Interviewer: How does a nanobody grip a helical surface where a few leucines and valines lie among charged and polar side chains? That is the problem posed by this site on caspase b-like from Engraulis encrasicolus.

The target, possibly one domain of the protein, is: MEQTVDPDLKEVLRKTLDDLDERAFKSFKRDLRDQKKIPWSQLETADRDDTVDLMVQVYTSEAGDVMLSILLKIGQNQLAHDLNRNLISDQESQHLAIGEG

The starting nanobody is: QVQLQESGGGLVQPGGSLRLSCAASGRLIDGEVMSWFRQAPGKEREFVAVAVVVGDIIFYADSVQGRFTVSRDDAKNTVYLQMNSLKPEDTAVYYCAIGMERGTKSNEFYWGQGTQVTVSA

A model of the two together, with the target as the first chain:
Amino acid sequence: MEQTVDPDLKEVLRKTLDDLDERAFKSFKRDLRDQKKIPWSQLETADRDDTVDLMVQVYTSEAGDVMLSILLKIGQNQLAHDLNRNLISDQESQHLAIGEG
Amino acid sequence: QVQLQESGGGLVQPGGSLRLSCAASGRLIDGEVMSWFRQAPGKEREFVAVAVVVGDIIFYADSVQGRFTVSRDDAKNTVYLQMNSLKPEDTAVYYCAIGMERGTKSNEFYWGQGTQVTVSA
């Protein structure tokens, strides 16, 4: 059940959220809440570090793709493209490490 | 190298339905972030929908929520956009995109050529 998440993934995700202003960060959290996987009671007070930790805990290796998707929805296209460029290896490494092709 | 081909566009009356297809070749869509955007004449390209193909995580633009549905067929390596209750403001060229790609310094997704949807009486 537990999966190991590359520490570099959390750093990439944190740096991405650091580039959101507070209004955009609140919009990000609302879309994350609307997926109904993380309770608003946890997200409402979460700072950017907390939010990354929650996303990685809940989405595991897919946390990066979820962040990318929300960035596209809220119109942060440049940031989404930057994130996409930085993510590709981590997801392949996680998939290969579990021995399924 | 991945190639995307959209199809299924056309002319439809308001209230009608269309299903768009985005067929991928050169790479499997499994595990990818697949998205739909549209561009109306004289306007900026805008987000329509995005799917994280693993886990069935899907986001929609507010303007299409409840009317459009993304689905996939892994055997055909294809993503679909089912568009119901179409309105004249849905008129646009629709593009699919796939998240790209290790080793590139580009910050853009790889895009298909687009398919025209026209909603008109």

Designer: It has to cover the nonpolar patches while leaving polar groups with partners or water. Every structure here is modelled, so every effect on binding is a prediction, not a measurement. Numbering is sequential along each chain and follows no antibody scheme. Each mutant is made from the best design so far, the incumbent, and compared with it.

Interviewer: What does G99F do in the binder's CDR3?

Designer: It is predicted to be beneficial and is carried forward. Glycine only grazes target N84, whereas phenylalanine lies against L68, A80, H81 and N84. Binder R102 also reaches target L87, while binder F109 loses L68. The ring probably fills space that glycine leaves empty.

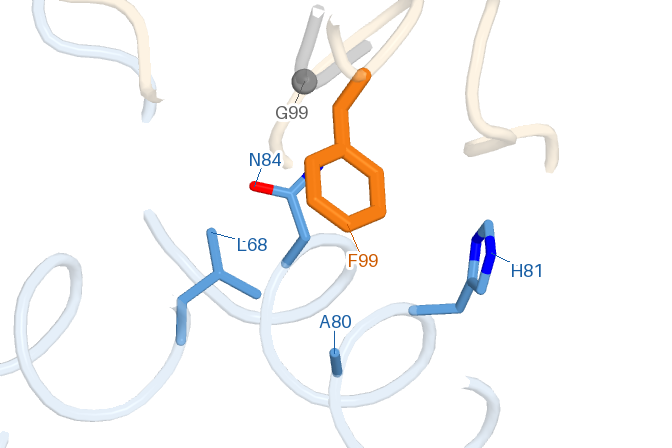
G99F beside target L68, A80, H81 and N84, with the old side chain gray, the new one orange and target residues blue. Dashes in these pictures mark polar contacts in a single prediction; the description keeps to bonds found in a majority of the models.

Interviewer: And V54S, in CDR2?

Designer: The prediction is neutral, so the incumbent stays. Valine rests against target E62 and serine hardly reaches it, which suggests that this contact contributes little.

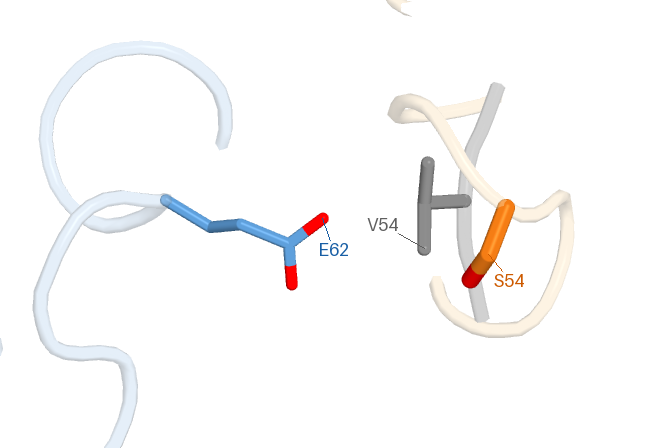
V54S beside target E62.

Interviewer: How about V50A+I58T+F59Y, all in CDR2?

Designer: Predicted affinity is much lower. Alanine nearly loses target S69, while threonine keeps the backbone hydrogen bond to Q35. Tyrosine trades target V66 for K73, and the pose shifts. Poorer nonpolar packing is plausible, but no single edit can be blamed.

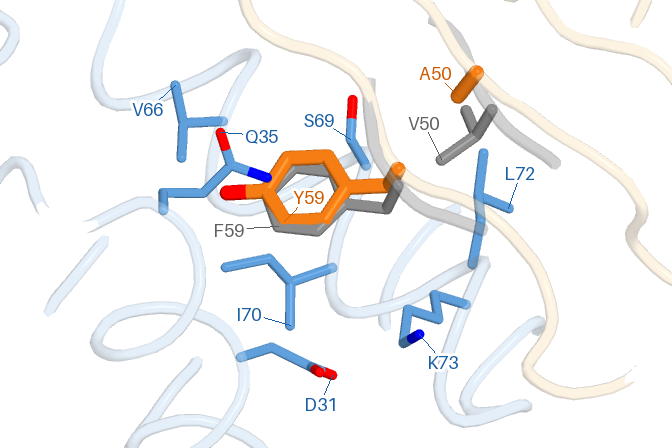
F59Y and V50A with target D31, Q35, V66, S69, I70, L72 and K73.

Interviewer: What happens with V50T+F59L+F99M?

Designer: The modelled interaction gets far weaker. Threonine still meets target S69, but leucine exchanges V66 for K73, and methionine loses A80. Two rigid rings become more flexible chains, which may fill these surfaces less well.

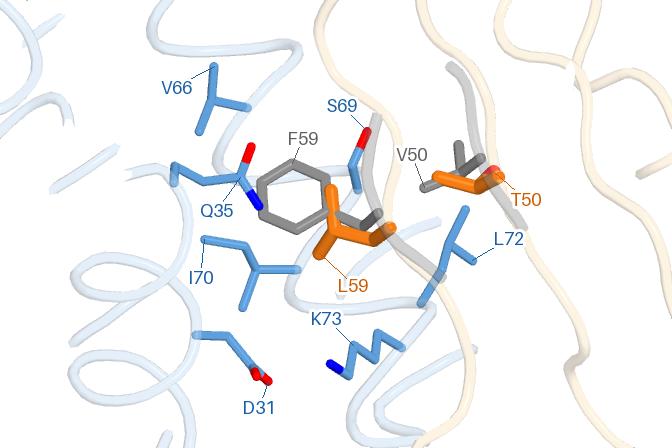
F59L and V50T with target D31, Q35, V66, S69, I70, L72 and K73.

Interviewer: What about F99L alone?

Designer: It is predicted to bind worse. Leucine retains target L68 but gives up A80, H81 and N84, and the pose moves. Being hydrophobic is apparently insufficient here: the broad ring spans a patch that leucine only partly covers.

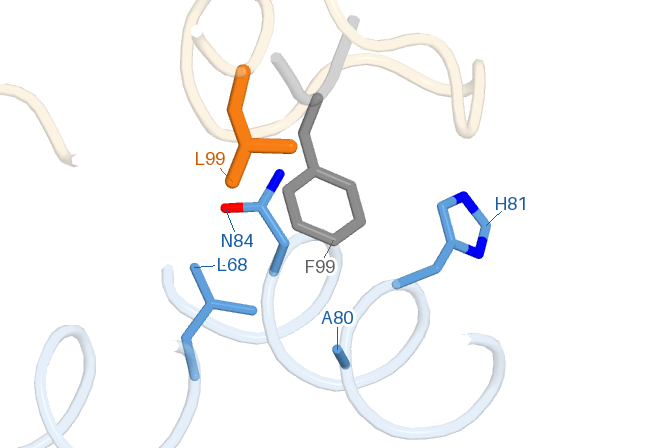
F99L beside target L68, A80, H81 and N84.

Interviewer: How does V33K+F99V+N107Y fare, across CDR1 and CDR3?

Designer: It ranks far lower. The mutant cannot be placed reliably, so its contacts are unknown. In the incumbent, V33 touches target D65 and L68, F99 spans its patch, and N107 meets target R85. Disturbing any of these could matter.

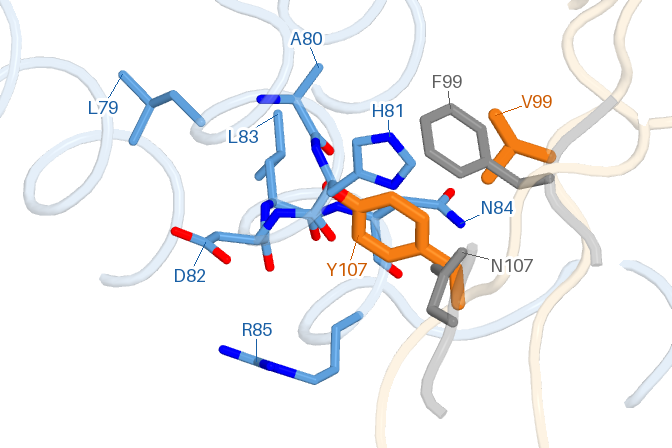
N107Y and F99V laid onto the earlier design's pose, near target L79 through R85.

Interviewer: And N107Y by itself?

Designer: That is predicted to be strongly deleterious. Asparagine lies against target R85, while the tyrosine mutant has no dependable pose. This edit alone suffices for a large loss, perhaps through its bulk, though no contacts are available to confirm that.

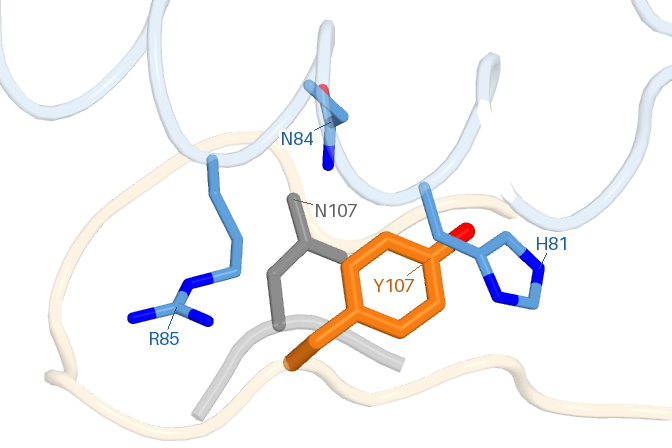
N107Y with target H81, N84 and R85.

Interviewer: What comes of V50L+R102K+N107S?

Designer: Predicted binding is far worse. In CDR3, R102 has a salt bridge to target D65, a hydrogen bond to N84 and packing along L87 to S89, whereas lysine holds no lasting contact. Serine moves from target R85 to a hydrogen bond with H81, and leucine adds L72. The pose shifts, giving binder E101 a salt bridge to R85 but separating binder F47 from L72 and binder I57 from target Y59. The new contacts apparently fail to compensate.

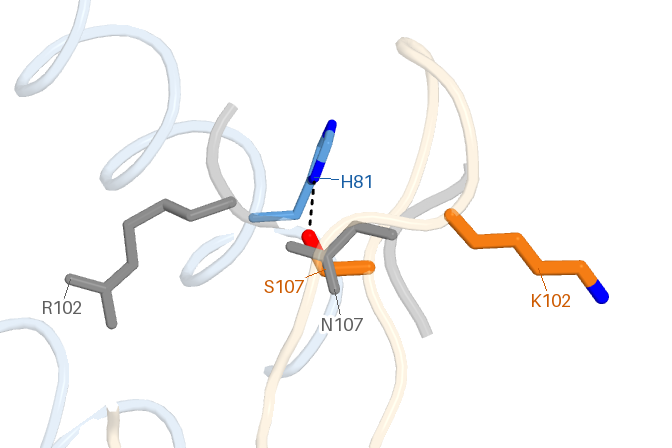
N107S and R102K near target H81, with the old binder laid onto the new pose.

Interviewer: Where does V50I+F99L+T104R land?

Designer: It ranks far below the incumbent. T104, in CDR3, only brushes target R85 beforehand, and the mutant's placement is too uncertain to read. Arginine might repel R85, but F99L is already unfavorable alone, and the effects cannot be separated.

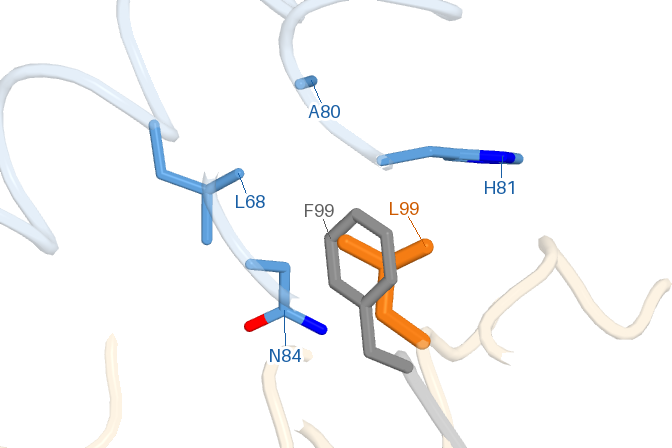
F99L with target L68, A80, H81 and N84.

Interviewer: What about R102S+N107S+F109I, all in CDR3?

Designer: It ranks about level, and the incumbent is retained. S102 keeps only a glancing touch on target I88, S107 still meets R85, and I109 holds H81 but loses L72. The contacts do not explain this tolerance. At least in this combination, the arginine's salt bridge seems dispensable.

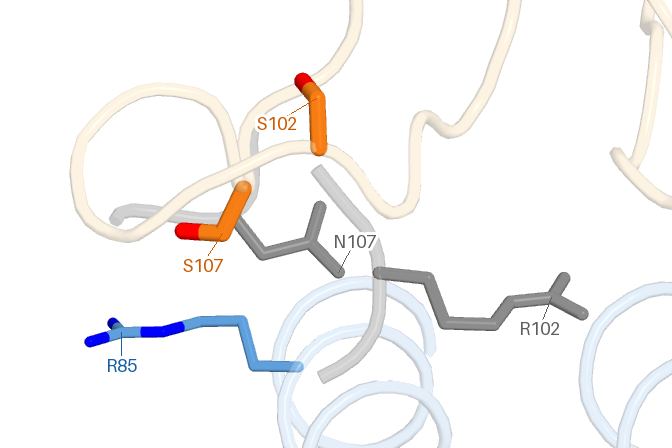
R102S and N107S near target R85, with the old binder laid onto the new pose.

Interviewer: What does I57L do in CDR2?

Designer: Predicted affinity falls sharply. Isoleucine contacts target Y59 and V66, while leucine keeps only Y59. The two are isomers, so the position of the branch probably determines whether the side chain fits against both.

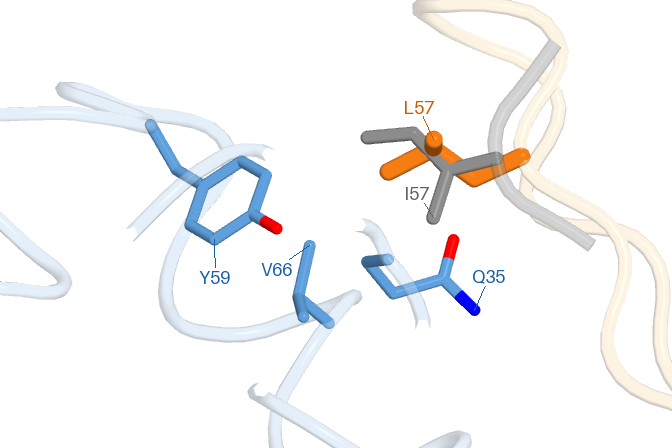
I57L beside target Q35, Y59 and V66.

Interviewer: And D30E+E32D+F99V?

Designer: The modelled interaction weakens. Neither CDR1 position has a stable target contact before or after. In a shifted pose, valine touches target L68 and L72 and its backbone bonds to N84, but A80 and H81 are lost. Binder M100 picks up L68 and L87 as binder R102 releases L87. Losing the ring is the likeliest cause, though it is not isolated.

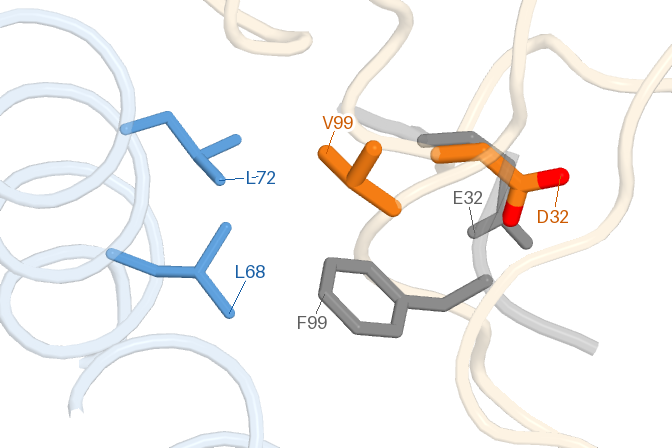
F99V and E32D near target L68 and L72, with the old binder laid onto the new pose.

Interviewer: How does R102Y turn out?

Designer: It is predicted to bind much worse. Tyrosine touches only target E92, abandoning the arginine's network around D65, N84 and I88. Since the serine combination loses nearly all of that network without penalty, the trouble may include accommodating a rigid ring.

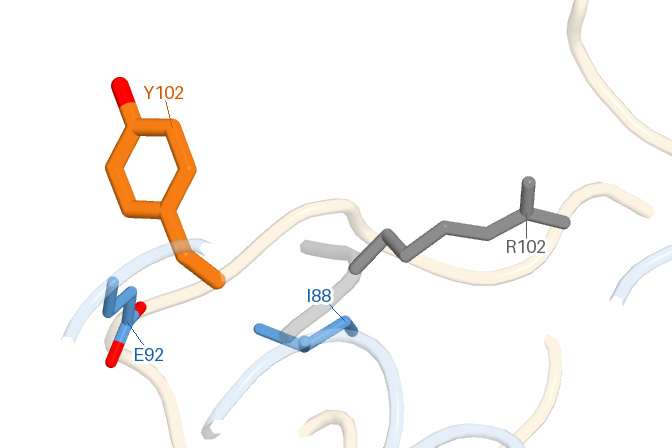
R102Y near target I88 and E92, with the old binder laid onto the new pose.

Interviewer: What is the result for F59Y+F99G+F109Y?

Designer: It ranks much lower, with no trustworthy pose. Glycine undoes the earlier gain at 99, and the tyrosines add hydroxyls to rings that contact target V66 and I70, or L72 and H81. Burying those hydroxyls could be costly, but that is conjecture.

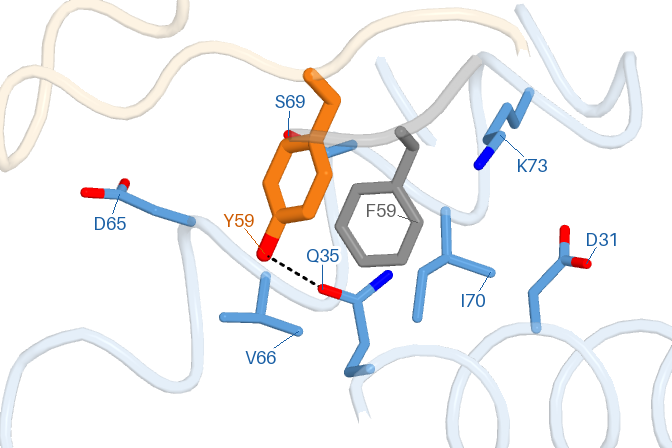
F59Y with target D31, Q35, D65, V66, S69, I70 and K73.

Interviewer: How about E32D+I58F+F109W, one edit in each CDR?

Designer: Predicted affinity is higher, and this mutant becomes the incumbent. Tryptophan keeps the packing against target L72 and H81 and adds a hydrogen bond to H81, plausibly through the ring NH that phenylalanine lacks. Binder position 58 retains its backbone bond to target Q35, and 32 still has no persistent contact. Binder R102 loses target L87, and binder N107 loses R85. Tryptophan offers the clearest explanation, but the credit belongs to the set.

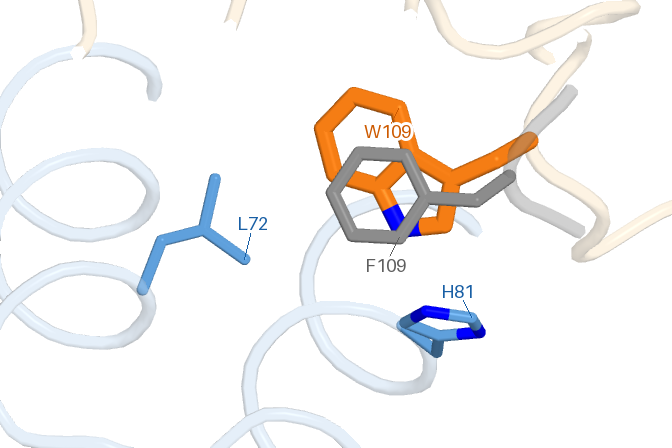
F109W beside target L72 and H81.

Interviewer: What does N107Y do in this background?

Designer: Again the modelled interaction is far weaker. Here asparagine sits against target H81 and makes a backbone hydrogen bond to it. Tyrosine instead lies on R85 and I88, while binder R102 loses I88 and binder F99 gains target L72. The larger side chain may pull this part of the loop away from H81.

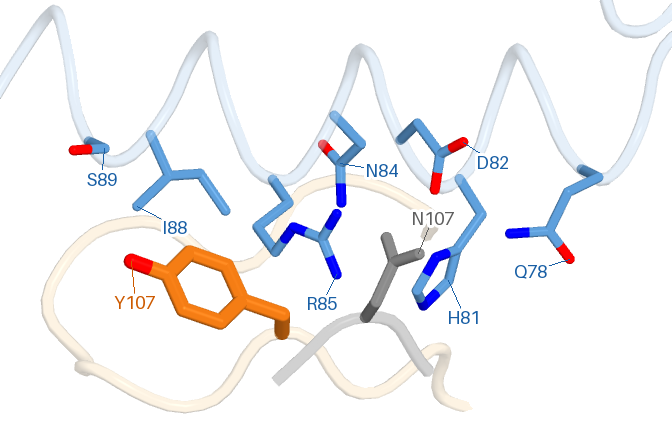
N107Y with target Q78, H81, D82, N84, R85, I88 and S89.

Interviewer: And V54I+F58I+F99K?

Designer: The combination is predicted to be highly deleterious. I54 scarcely reaches target E62, and I58 preserves the backbone bond to Q35. Lysine forms a salt bridge with target D65 and keeps L68 and N84, but loses H81. Target I88 also passes from binder R102 to N107. A new charge pair may not repay the cost of replacing an aromatic ring, although the other edits could contribute.

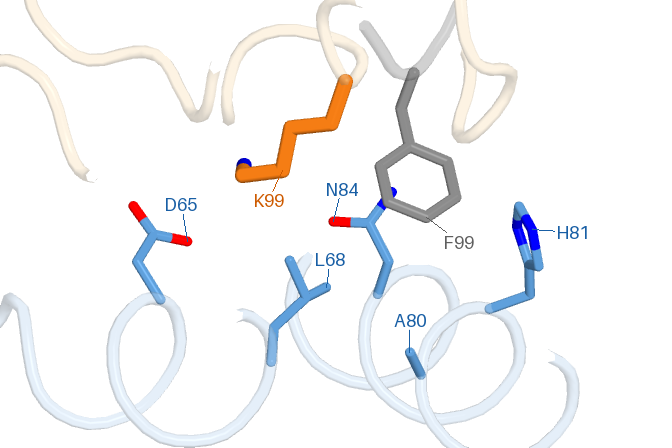
F99K beside target D65, L68, A80, H81 and N84.

Interviewer: What happens with I29S, in CDR1?

Designer: It ranks far lower. Neither residue contacts the target consistently, and the only contact change is that binder N107 regains target R85, so the interface does not explain it. Isoleucine may support the loop from within.

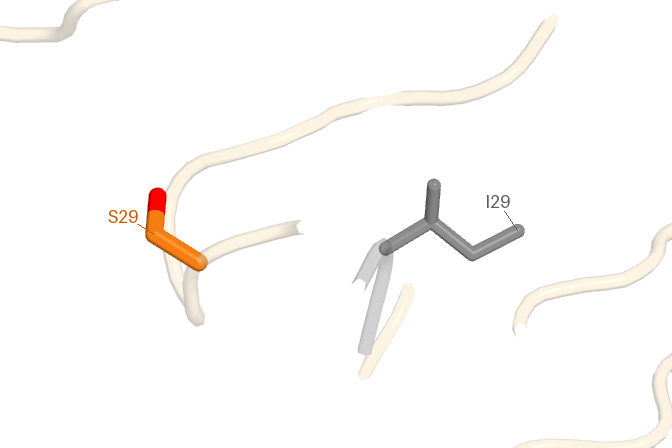
I29S, with the old binder laid onto the new pose and no target residue close enough to be drawn.

Interviewer: Which design is best overall?

Designer: It is E32D+I58F+G99F+F109W, which is predicted to bind better than the start and has a confidently modelled interface.

Its sequence is: QVQLQESGGGLVQPGGSLRLSCAASGRLIDGDVMSWFRQAPGKEREFVAVAVVVGDIFFYADSVQGRFTVSRDDAKNTVYLQMNSLKPEDTAVYYCAIFMERGTKSNEWYWGQGTQVTVSA

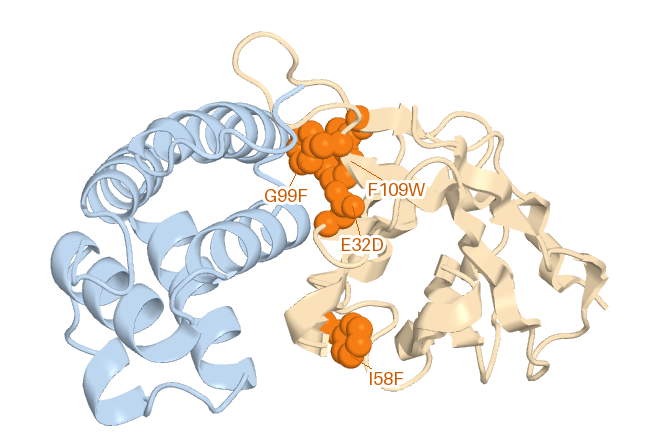
The whole final complex, with the target pale blue, the binder pale orange and side chains that differ from the start as orange spheres.

Interviewer: So what does this target want from a binder?

Designer: The predictions favor broad rings in CDR3. The clearest case is binder F99 against target L68, H81 and N84. Binder W109, against target L72 and H81, is favored in company with binder D32 and F58.

In CDR2, they favor isoleucine at 57 against target Y59 and V66. Binder V50 and F59 are worth keeping around target S69, although that evidence comes only from combined edits. The backbone bond from binder 58 to target Q35 survives several side chains, and framework Y60 and D62 hold target K73 through a backbone bond and a salt bridge whose importance is untested.

Serine appears tolerated at binder 54, and at 102 and 107 in one combination. The predictions argue against tyrosine at 102 or 107, nonaromatic replacements at 99, leucine at 57 and serine at 29, even though that last position makes no stable contact with the target.